# Recognition of the immunity protein CdiI by a minibinder

The target was the ribonuclease toxin immunity protein CdiI from Roseateles chitosanitabidus.

Target sequence: MQIFPNVDSRVDEDWIVKEFFNYISEEDFVGCLSSIVNRDGCVLDEEYCLFPDLSPDGDFVGVKVGTFGNERIYSEAEFLVFLRAACGRYSEKHPEATVVISGLLSSMPWDASPGGLRSSCEF

Starting binder sequence: ESEEERPARLHMITLRFLEGILMKPFNSAAEIEAERDAVLAEIERDIAEAADEDEREVYRENRERGVLLYSKKLAQIAAQ

This is the structural model for those sequences.
């Protein structure tokens, strides 16, 4: 079962980032997560997550996410909502990965939510 | 090659390049330096042999990305 089930590109405006996380969860979630939290980005086959310094058009702000010829730029705050949701759902299905995932999220230099701010999830 | 196919092909050149660097594990600075040197040499050949100027510019941009990425990998392994 995919970590974001029932993705429908016709009605879900966030289908691109959900499909990206569904794909990496089946291929190499922890490896991709490590590369993403270090802001190196991730590319697996035709699925990608890129930051401005590595994109051909390095003049955008946010995170560029793509899947099979479809691309969308998310703000860092929007992307973090989906990243945290993906990590939570992946950890539920793969409890053995919980410690390593928590460690990666705790070390990430681009956490935009300082202490006291309630996280927002839109699933 | 159509006008739709060209942008997709050029895009895939960059994705294959990035995937080969980002997803490859290594255990030492010497391995990273050897891989960097091989990849940069190959891209110099790709620039020289590019089919047209659009493709050549993609390889030039990837050369800059490679320099940046291998520098980051060397810094990361030095911090371990």
């Amino acid at each position: 079962m995919q970590i974001f089930p029932n993705v429908d590109s016709r009605v879900d405006e966030d289908w691109i980032v959900k499909e990206f996380f569904n794909y990496i969860s089946e291929e190499d979630f922890v490896g991709c997560l490590s590369s993403i939290v270090n802001r190196d980005g991730c590319v697996l086959d035709e699925e990608y997550c890129l930051f401005p310094d590595l994109s051909p058009d390095g003049d955008f702000v946010g995170v560029k996410v793509g899947t099979f010829g479809n691309e969308r730029i998310y703000s860092e705050a929007e992307f973090l909502v989906f990243l945290r949701a993906a990590c939570g759902r992946y950890s539920e299905k793969h409890p053995e990965a919980t410690v390593v995932i928590s460690g990666l999220l705790s070390s990430m230099p681009w956490d935009a939510s300082p202490g006291g701010l309630r996280s927002s999830c839109e699933f | 090659e159509s006008e739709e196919e060209r942008p997709a092909r050029l895009h895939m050149i960059t994705l294959r390049f990035l995937e080969g660097i980002l997803m490859k594990p290594f255990n030492s600075a010497a391995e990273i330096e050897a891989e960097r040197d091989a990849v940069l040499a190959e891209i110099e050949r790709d620039i020289a042999e590019a089919a047209d100027e659009d493709e050549r510019e993609v390889y030039r941009e990837n050369r800059e990305r490679g320099v940046l990425l291998y520098s980051k990998k060397l810094a990361q392994i030095a911090a371990q």

All structures and binding outcomes here were predicted by computer, not measured.

## The first helix and the loop beyond it

In the first step, the binder mutation Glu19→Asp was predicted to leave the design about as able to bind. The shorter acid kept a hydrogen bond to the backbone of target Asp45, despite their like charges, and still met target Val43, but no longer reached Leu44. Binder Arg16 lost its own bond to that backbone, apparently at little cost. The starting design remained the parent, the best so far and the basis for the next step.

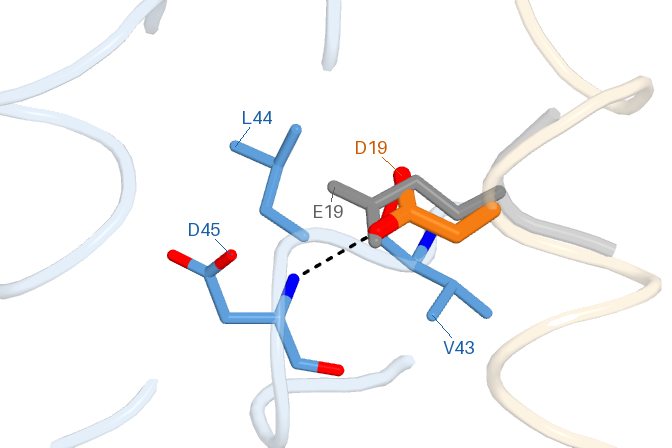
Glu19→Asp beside target Val43, Leu44 and Asp45, with the old side chain gray, the new one orange and target residues blue. Each close-up shows one of several predicted models, with close polar atoms joined by dashes; the text goes by what most predictions agree on, which may be fewer bonds.

When introduced together, Met12→Arg + Glu35→Ala improved predicted binding, and the pair was carried forward. Arg12 only grazed target Glu46, against which the methionine had rested, but binder Arg16 gained a salt bridge to that acid. Position 35, on the second helix, had no lasting target contact before or after. A more positive binder may have suited this acidic surface, though neither mutation was tested alone.

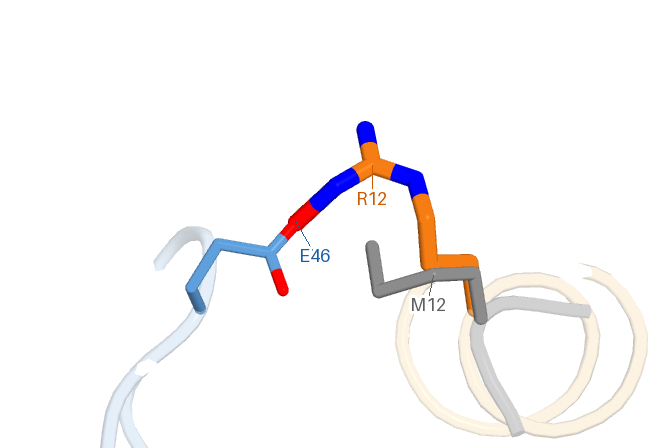
Met12→Arg beside target Glu46.

With Leu22→Arg, modelled binding suffered greatly. In the parent, this loop leucine lay against target Asp40, Gly41 and Cys42. The arginine met target Ser35 instead, and neighbouring binder Met23 lost its hold on target Cys32, Cys42 and Val43. A long, charged side chain seemed to unseat both nonpolar residues of the loop.

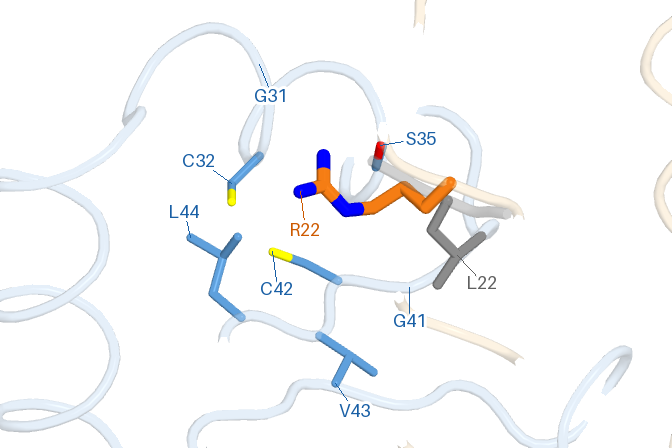
Leu22→Arg with target residues including Cys32, Ser35, Gly41 and Cys42.

The Leu15→Tyr + Leu22→Asn variant was expected to be far less able to bind. It replaced the first-helix leucine that touched target Val43 and Tyr48, along with the loop leucine beside target Cys42. The binder could not be placed reliably, so its new contacts were unknown. Loss of nonpolar fit was a plausible cause, at either site or both.

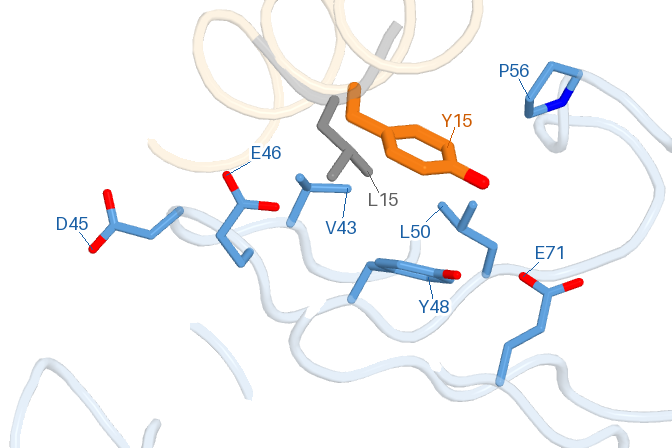
Leu15→Tyr with target residues including Val43, Tyr48 and Leu50.

## The third helix near target Pro56

Introducing Leu68→Phe had essentially no effect on predicted binding, and the parent was kept. The leucine had only brushed target Leu54, whereas the ring spread across Leu54, Ser55 and Pro56. Elsewhere, binder Arg16 lost its salt bridge and Glu19 its hydrogen bond, so gains and losses may have cancelled.

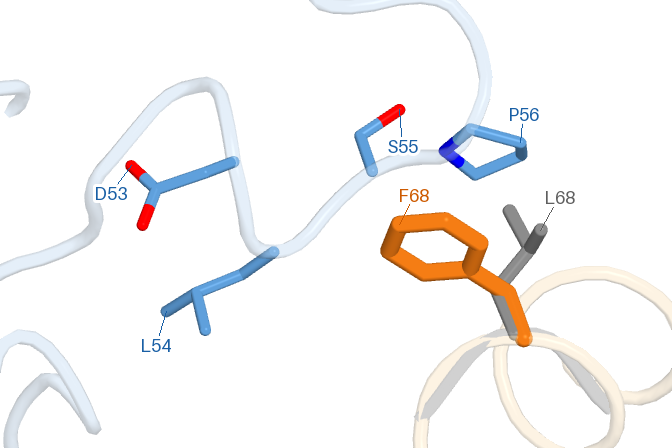
Leu68→Phe near target Leu54, Ser55 and Pro56, with the old binder laid onto the new pose.

For Arg65→Tyr, computed binding was about unchanged, and the mutation was not retained. The arginine had leaned on target Pro56, and the tyrosine covered Leu54 and Ser55 as well. As at position 68, a broader aromatic contact with this stretch of the target brought no evident advantage.

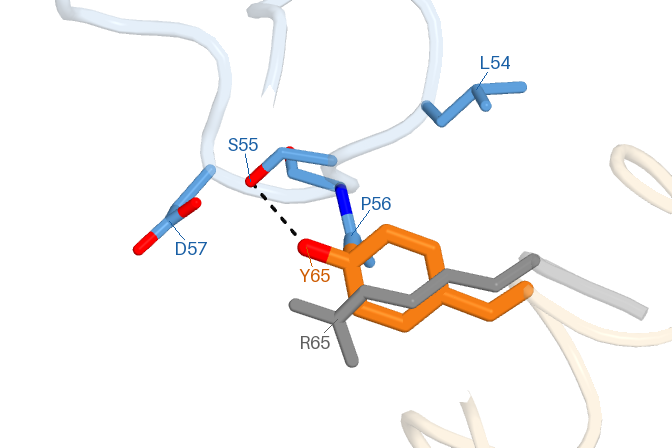
Arg65→Tyr beside target Leu54, Ser55, Pro56 and Asp57.

## The first helix and the target's strands

His11→Trp + Glu19→Arg was predicted to leave the design much less able to bind. Trp11 kept the histidine's contact with target Tyr48 and added Pro56, while Arg19 turned the like-charge pairing with target Asp45 into a salt bridge. However, binder Arg16 lost its contacts with target Asp45 and Glu46. Two arginines a helical turn apart may have competed for one acidic patch, although the tryptophan could also have contributed.

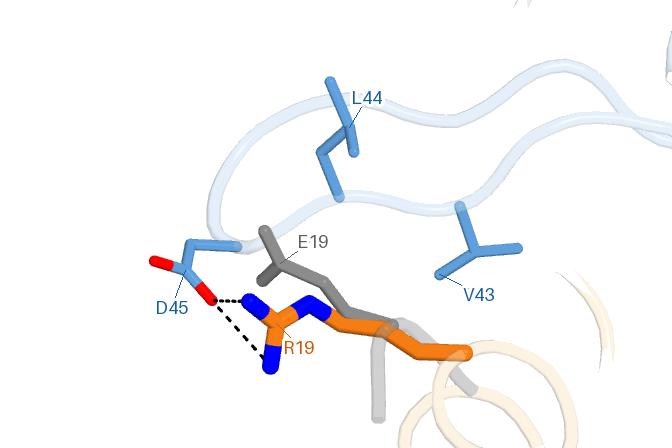
Glu19→Arg beside target Val43, Leu44 and Asp45.

On its own, Leu15→Val severely impaired modelled binding. The valine still touched target Tyr48 but fell short of Val43, and binder Leu18 also lost contact with that residue. Valine is one carbon shorter than leucine and less comfortable in a helix. Nonpolar character alone thus appeared insufficient here, and reach probably mattered too.

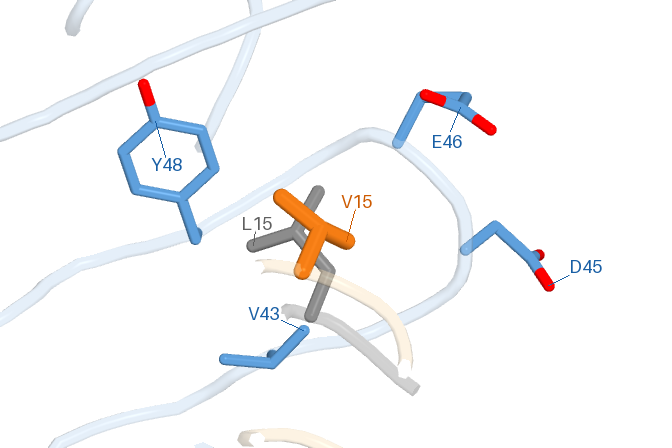
Leu15→Val with target Val43, Asp45, Glu46 and Tyr48.

With Phe17→Leu + Ala75→Glu, predicted binding improved, and this variant became the parent. Neither position, on the first and third helices respectively, made a persistent target contact before or after. Binder Lys72 gained a contact with target Leu54, and binder Met23 lost one with target Val43. These small shifts did not explain the gain, which could be assigned only to the pair.

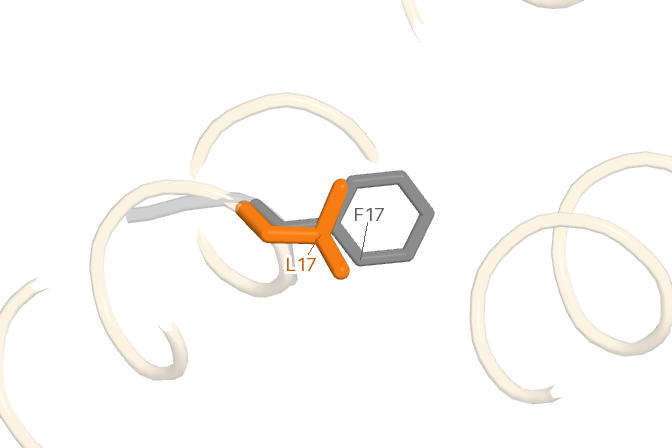
Phe17→Leu, with no target residue close enough to be drawn.

The Leu18→Lys + Glu19→Phe variant was computed to be far less able to bind. In the parent, Leu18 nestled against target Val43 and Leu50, and Glu19 bonded to the backbone of target Asp45. No dependable arrangement of the complex emerged for the variant. A charge on a nonpolar patch and the loss of a hydrogen-bonding group were both plausible causes.

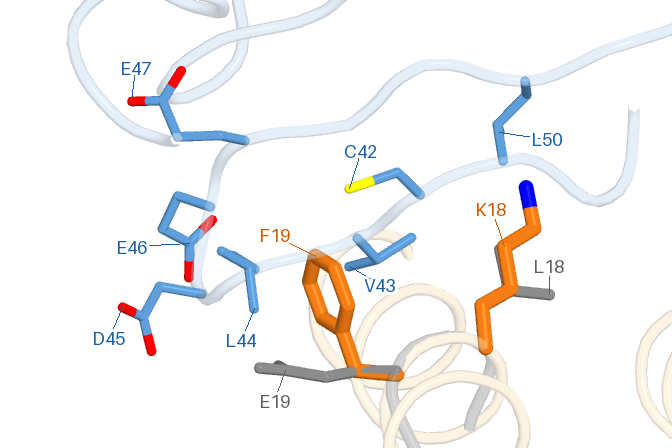
Leu18→Lys + Glu19→Phe near target Val43, Asp45 and Leu50, with the variant laid onto the parent's pose.

## The third helix near target Asp40

Placed in the parent, Lys72→Asn sharply impaired predicted binding. The lysine had formed a salt bridge with target Asp40, bonded to the backbone of Asn38 and lain against Leu54. Asparagine offered only a hydrogen bond to Asp40. New backbone bonds from binder Arg65 did not compensate, suggesting that position 72 relied on length and positive charge.

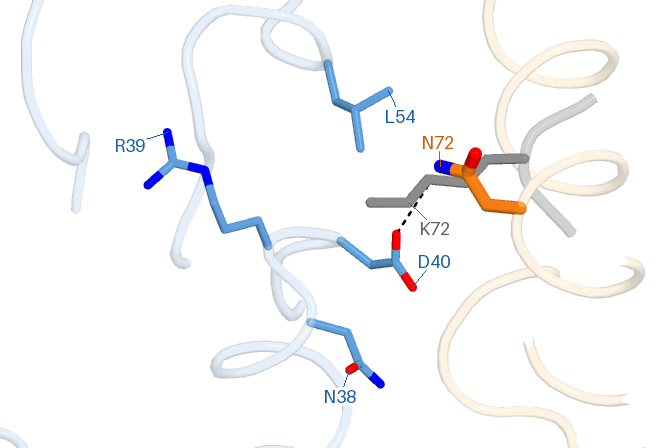
Lys72→Asn with target Asn38, Arg39, Asp40 and Leu54.

After Glu61→Thr + Leu69→Arg, modelled binding suffered heavily. Position 61 merely skimmed target Pro56 in either form, and Arg69 kept the leucine's contact with target Leu54. Binder Lys73 gained a salt bridge to target Asp40, but binder Arg12 and Arg16 lost contacts with target Glu46 and Asp45, respectively. A charge beside the target's leucine may have been unfavourable, though the two mutations were not separated.

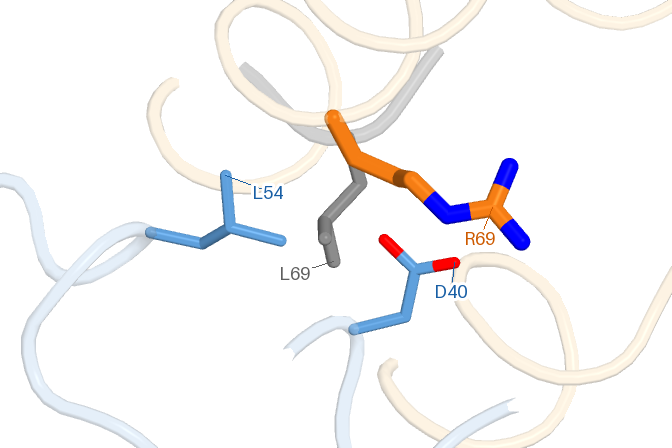
Leu69→Arg beside target Asp40 and Leu54.

## The interface around target Val43 and Leu44

Arg12→His + Glu19→Val was expected to leave the design much less able to bind. The original residues had engaged the target from Val43 to Glu46, and the variant's placement was too uncertain to show new contacts. Valine could not supply the glutamate's side-chain hydrogen bond, a possible cause, but the histidine's share was unknown.

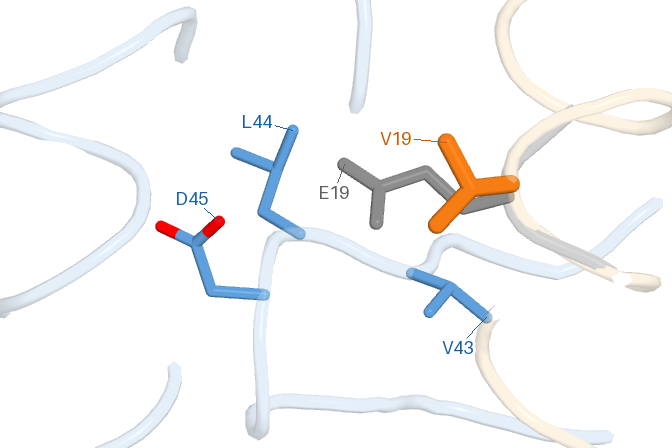
Glu19→Val beside target Val43, Leu44 and Asp45.

When combined, Glu19→Trp + Glu64→Arg greatly impaired computed binding. Trp19 lay across target Val43, Leu44 and Asp45 without the former hydrogen bond, and binder Arg16 disengaged from target Asp45 and Glu46. On the third helix, position 64 traded contact with target Pro56 for bonds to the backbone of Leu54 and Ser55. The polar contacts lost on the first helix may have outweighed these additions.

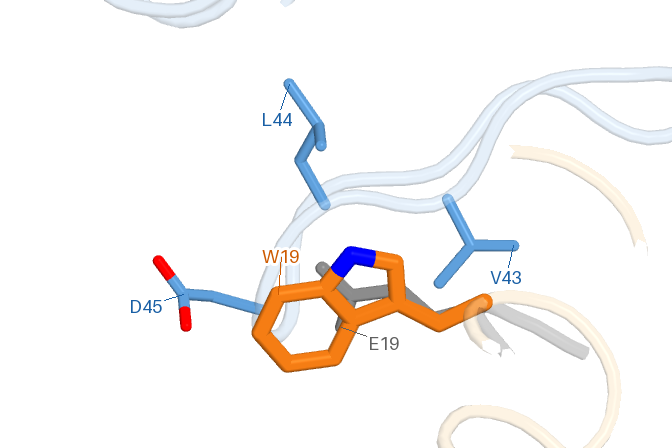
Glu19→Trp beside target Val43, Leu44 and Asp45.

With Met23→Gln, predicted binding fell steeply. The loop methionine had sat among target Cys32, Cys42 and Leu44. Glutamine, similar in length but polar, gave up these contacts for a hydrogen bond to the backbone of target Val43. That bond was apparently a poor exchange for covering a nonpolar patch.

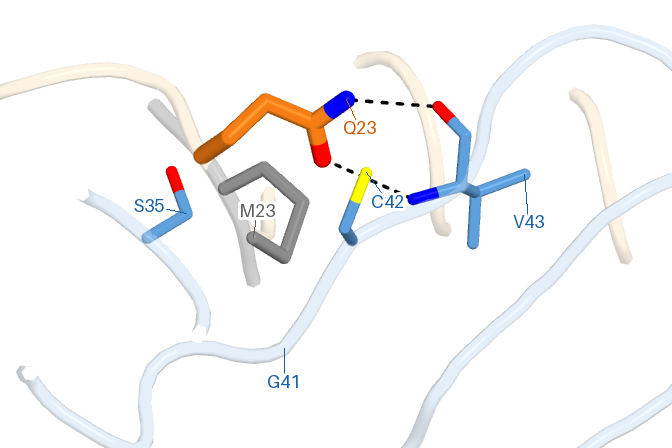
Met23→Gln near target Ser35, Gly41, Cys42 and Val43, with the old binder laid onto the new pose.

## The two helices and the surface around target Leu54

The Glu64→Asp variant was predicted to be less able to bind. Shortening the acid removed its contact with target Pro56, and binder Lys72 lost its bond to the backbone of target Asn38. The glutamate's extra reach may have helped to seat the third helix.

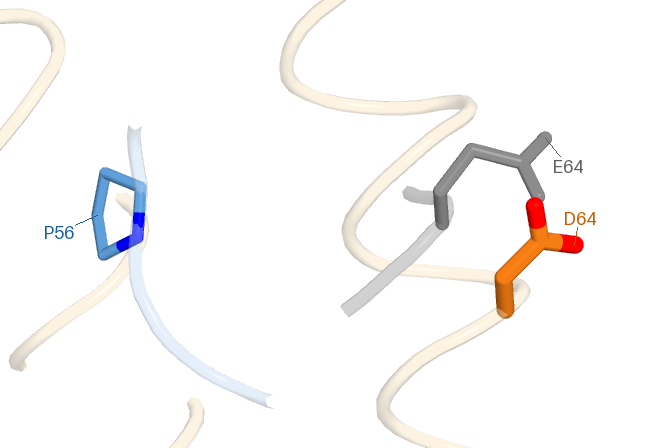
Glu64→Asp beside target Pro56.

Introducing Glu19→Gly + Leu68→Arg strongly impaired modelled binding. Glycine retained only a faint contact with target Val43, and binder Arg16 again parted from target Asp45 and Glu46. Arg68 bonded to the backbone of target Asp53, replacing the leucine's contact with Leu54. Glycine may also have loosened the first helix, though its effect was not isolated.

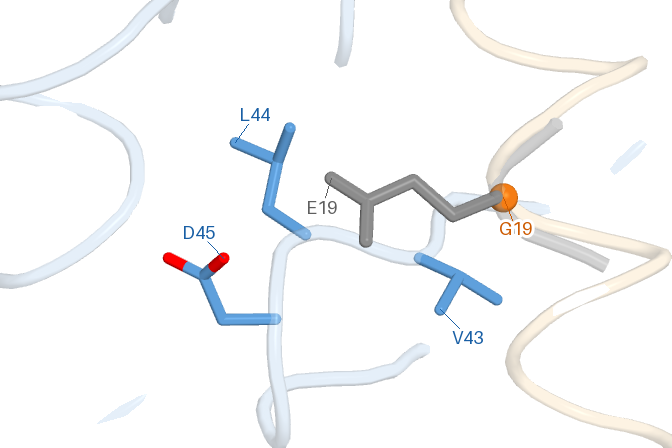
Glu19→Gly beside target Val43, Leu44 and Asp45.

For Glu19→Tyr + Lys73→Arg, computed binding suffered badly. The binder shifted on the target, with Arg73 forming a salt bridge to target Asp40, which the lysine had scarcely reached. Tyr19 kept only the contact with target Val43, and binder Arg16 lost its acidic partners. The new bridge seemingly could not offset the disturbance along the first helix.

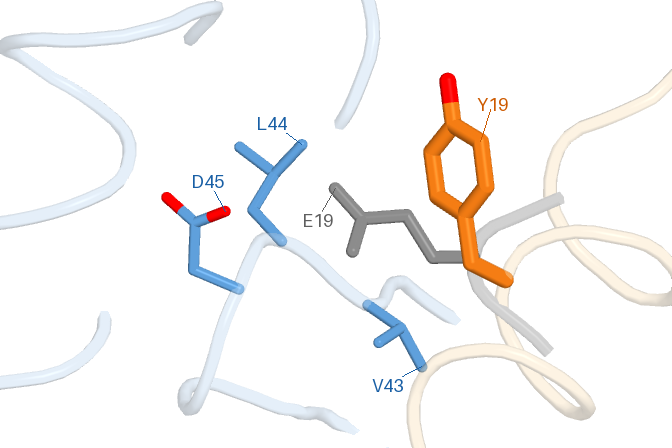
Glu19→Tyr beside target Val43, Leu44 and Asp45.

Leu69→Tyr was predicted to leave the design better able to bind, and it was retained. The tyrosine preserved the contact with target Leu54 and extended to Asp40. Binder His11 and Thr14 gained contacts with target Pro56, and binder Leu18 exchanged target Val43 for Leu54, while binder Arg12 and Arg16 each lost a contact. A ring with a polar tip probably suited this border between nonpolar and charged surface.

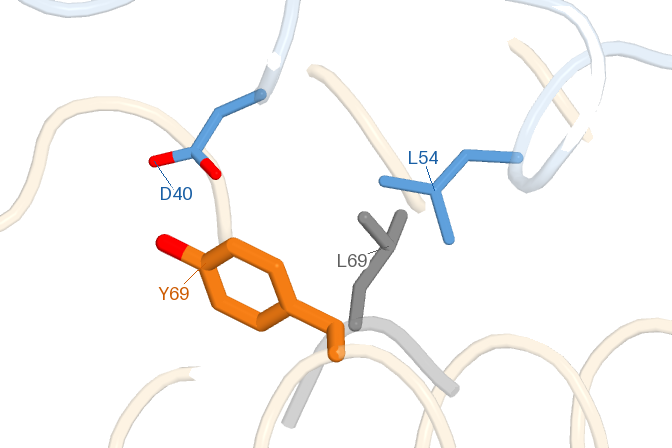
Leu69→Tyr beside target Asp40 and Leu54.

## The interface as a whole

The best design carried Met12→Arg + Phe17→Leu + Glu35→Ala + Leu69→Tyr + Ala75→Glu. Its interface was modelled with confidence, and its predicted binding was far better than that of the starting design.

Final binder sequence: ESEEERPARLHRITLRLLEGILMKPFNSAAEIEAARDAVLAEIERDIAEAADEDEREVYRENRERGVLYYSKKLEQIAAQ

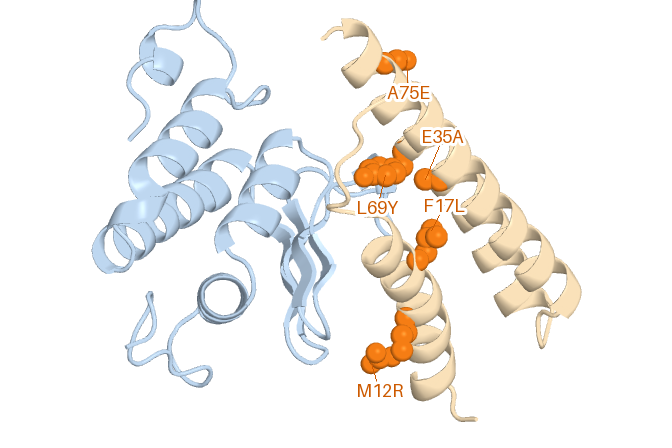
The final complex, with the target pale blue, the binder pale orange and side chains that differ from the start shown as orange spheres.

The predictions favoured nonpolar side chains along the binder's first helix and loop: Leu15 against target Val43 and Tyr48, Leu22 against Gly41 and Cys42, and Met23 near Cys32. Binder Leu18, beside target Leu50, probably belonged with them, although it was never changed alone. Shortening position 15, charging position 22 or making position 23 polar each carried a large predicted cost.

At binder position 19, the predictions favoured an acid able to bond to the backbone of target Asp45, despite the nearby like charge. Glutamate and aspartate both served. Every other replacement fared far worse, though always alongside a second mutation.

On the binder's third helix, the preferred residues were a long, positive Lys72 for target Asp40, Tyr69 spanning target Asp40 and Leu54, and glutamate over aspartate at position 64. Aromatic rings at 65 and 68 were tolerated without benefit. Overall, the predictions favoured extending the interface while preserving its nonpolar core and polar anchors, and avoiding new salt bridges or hydrogen bonds gained at their expense.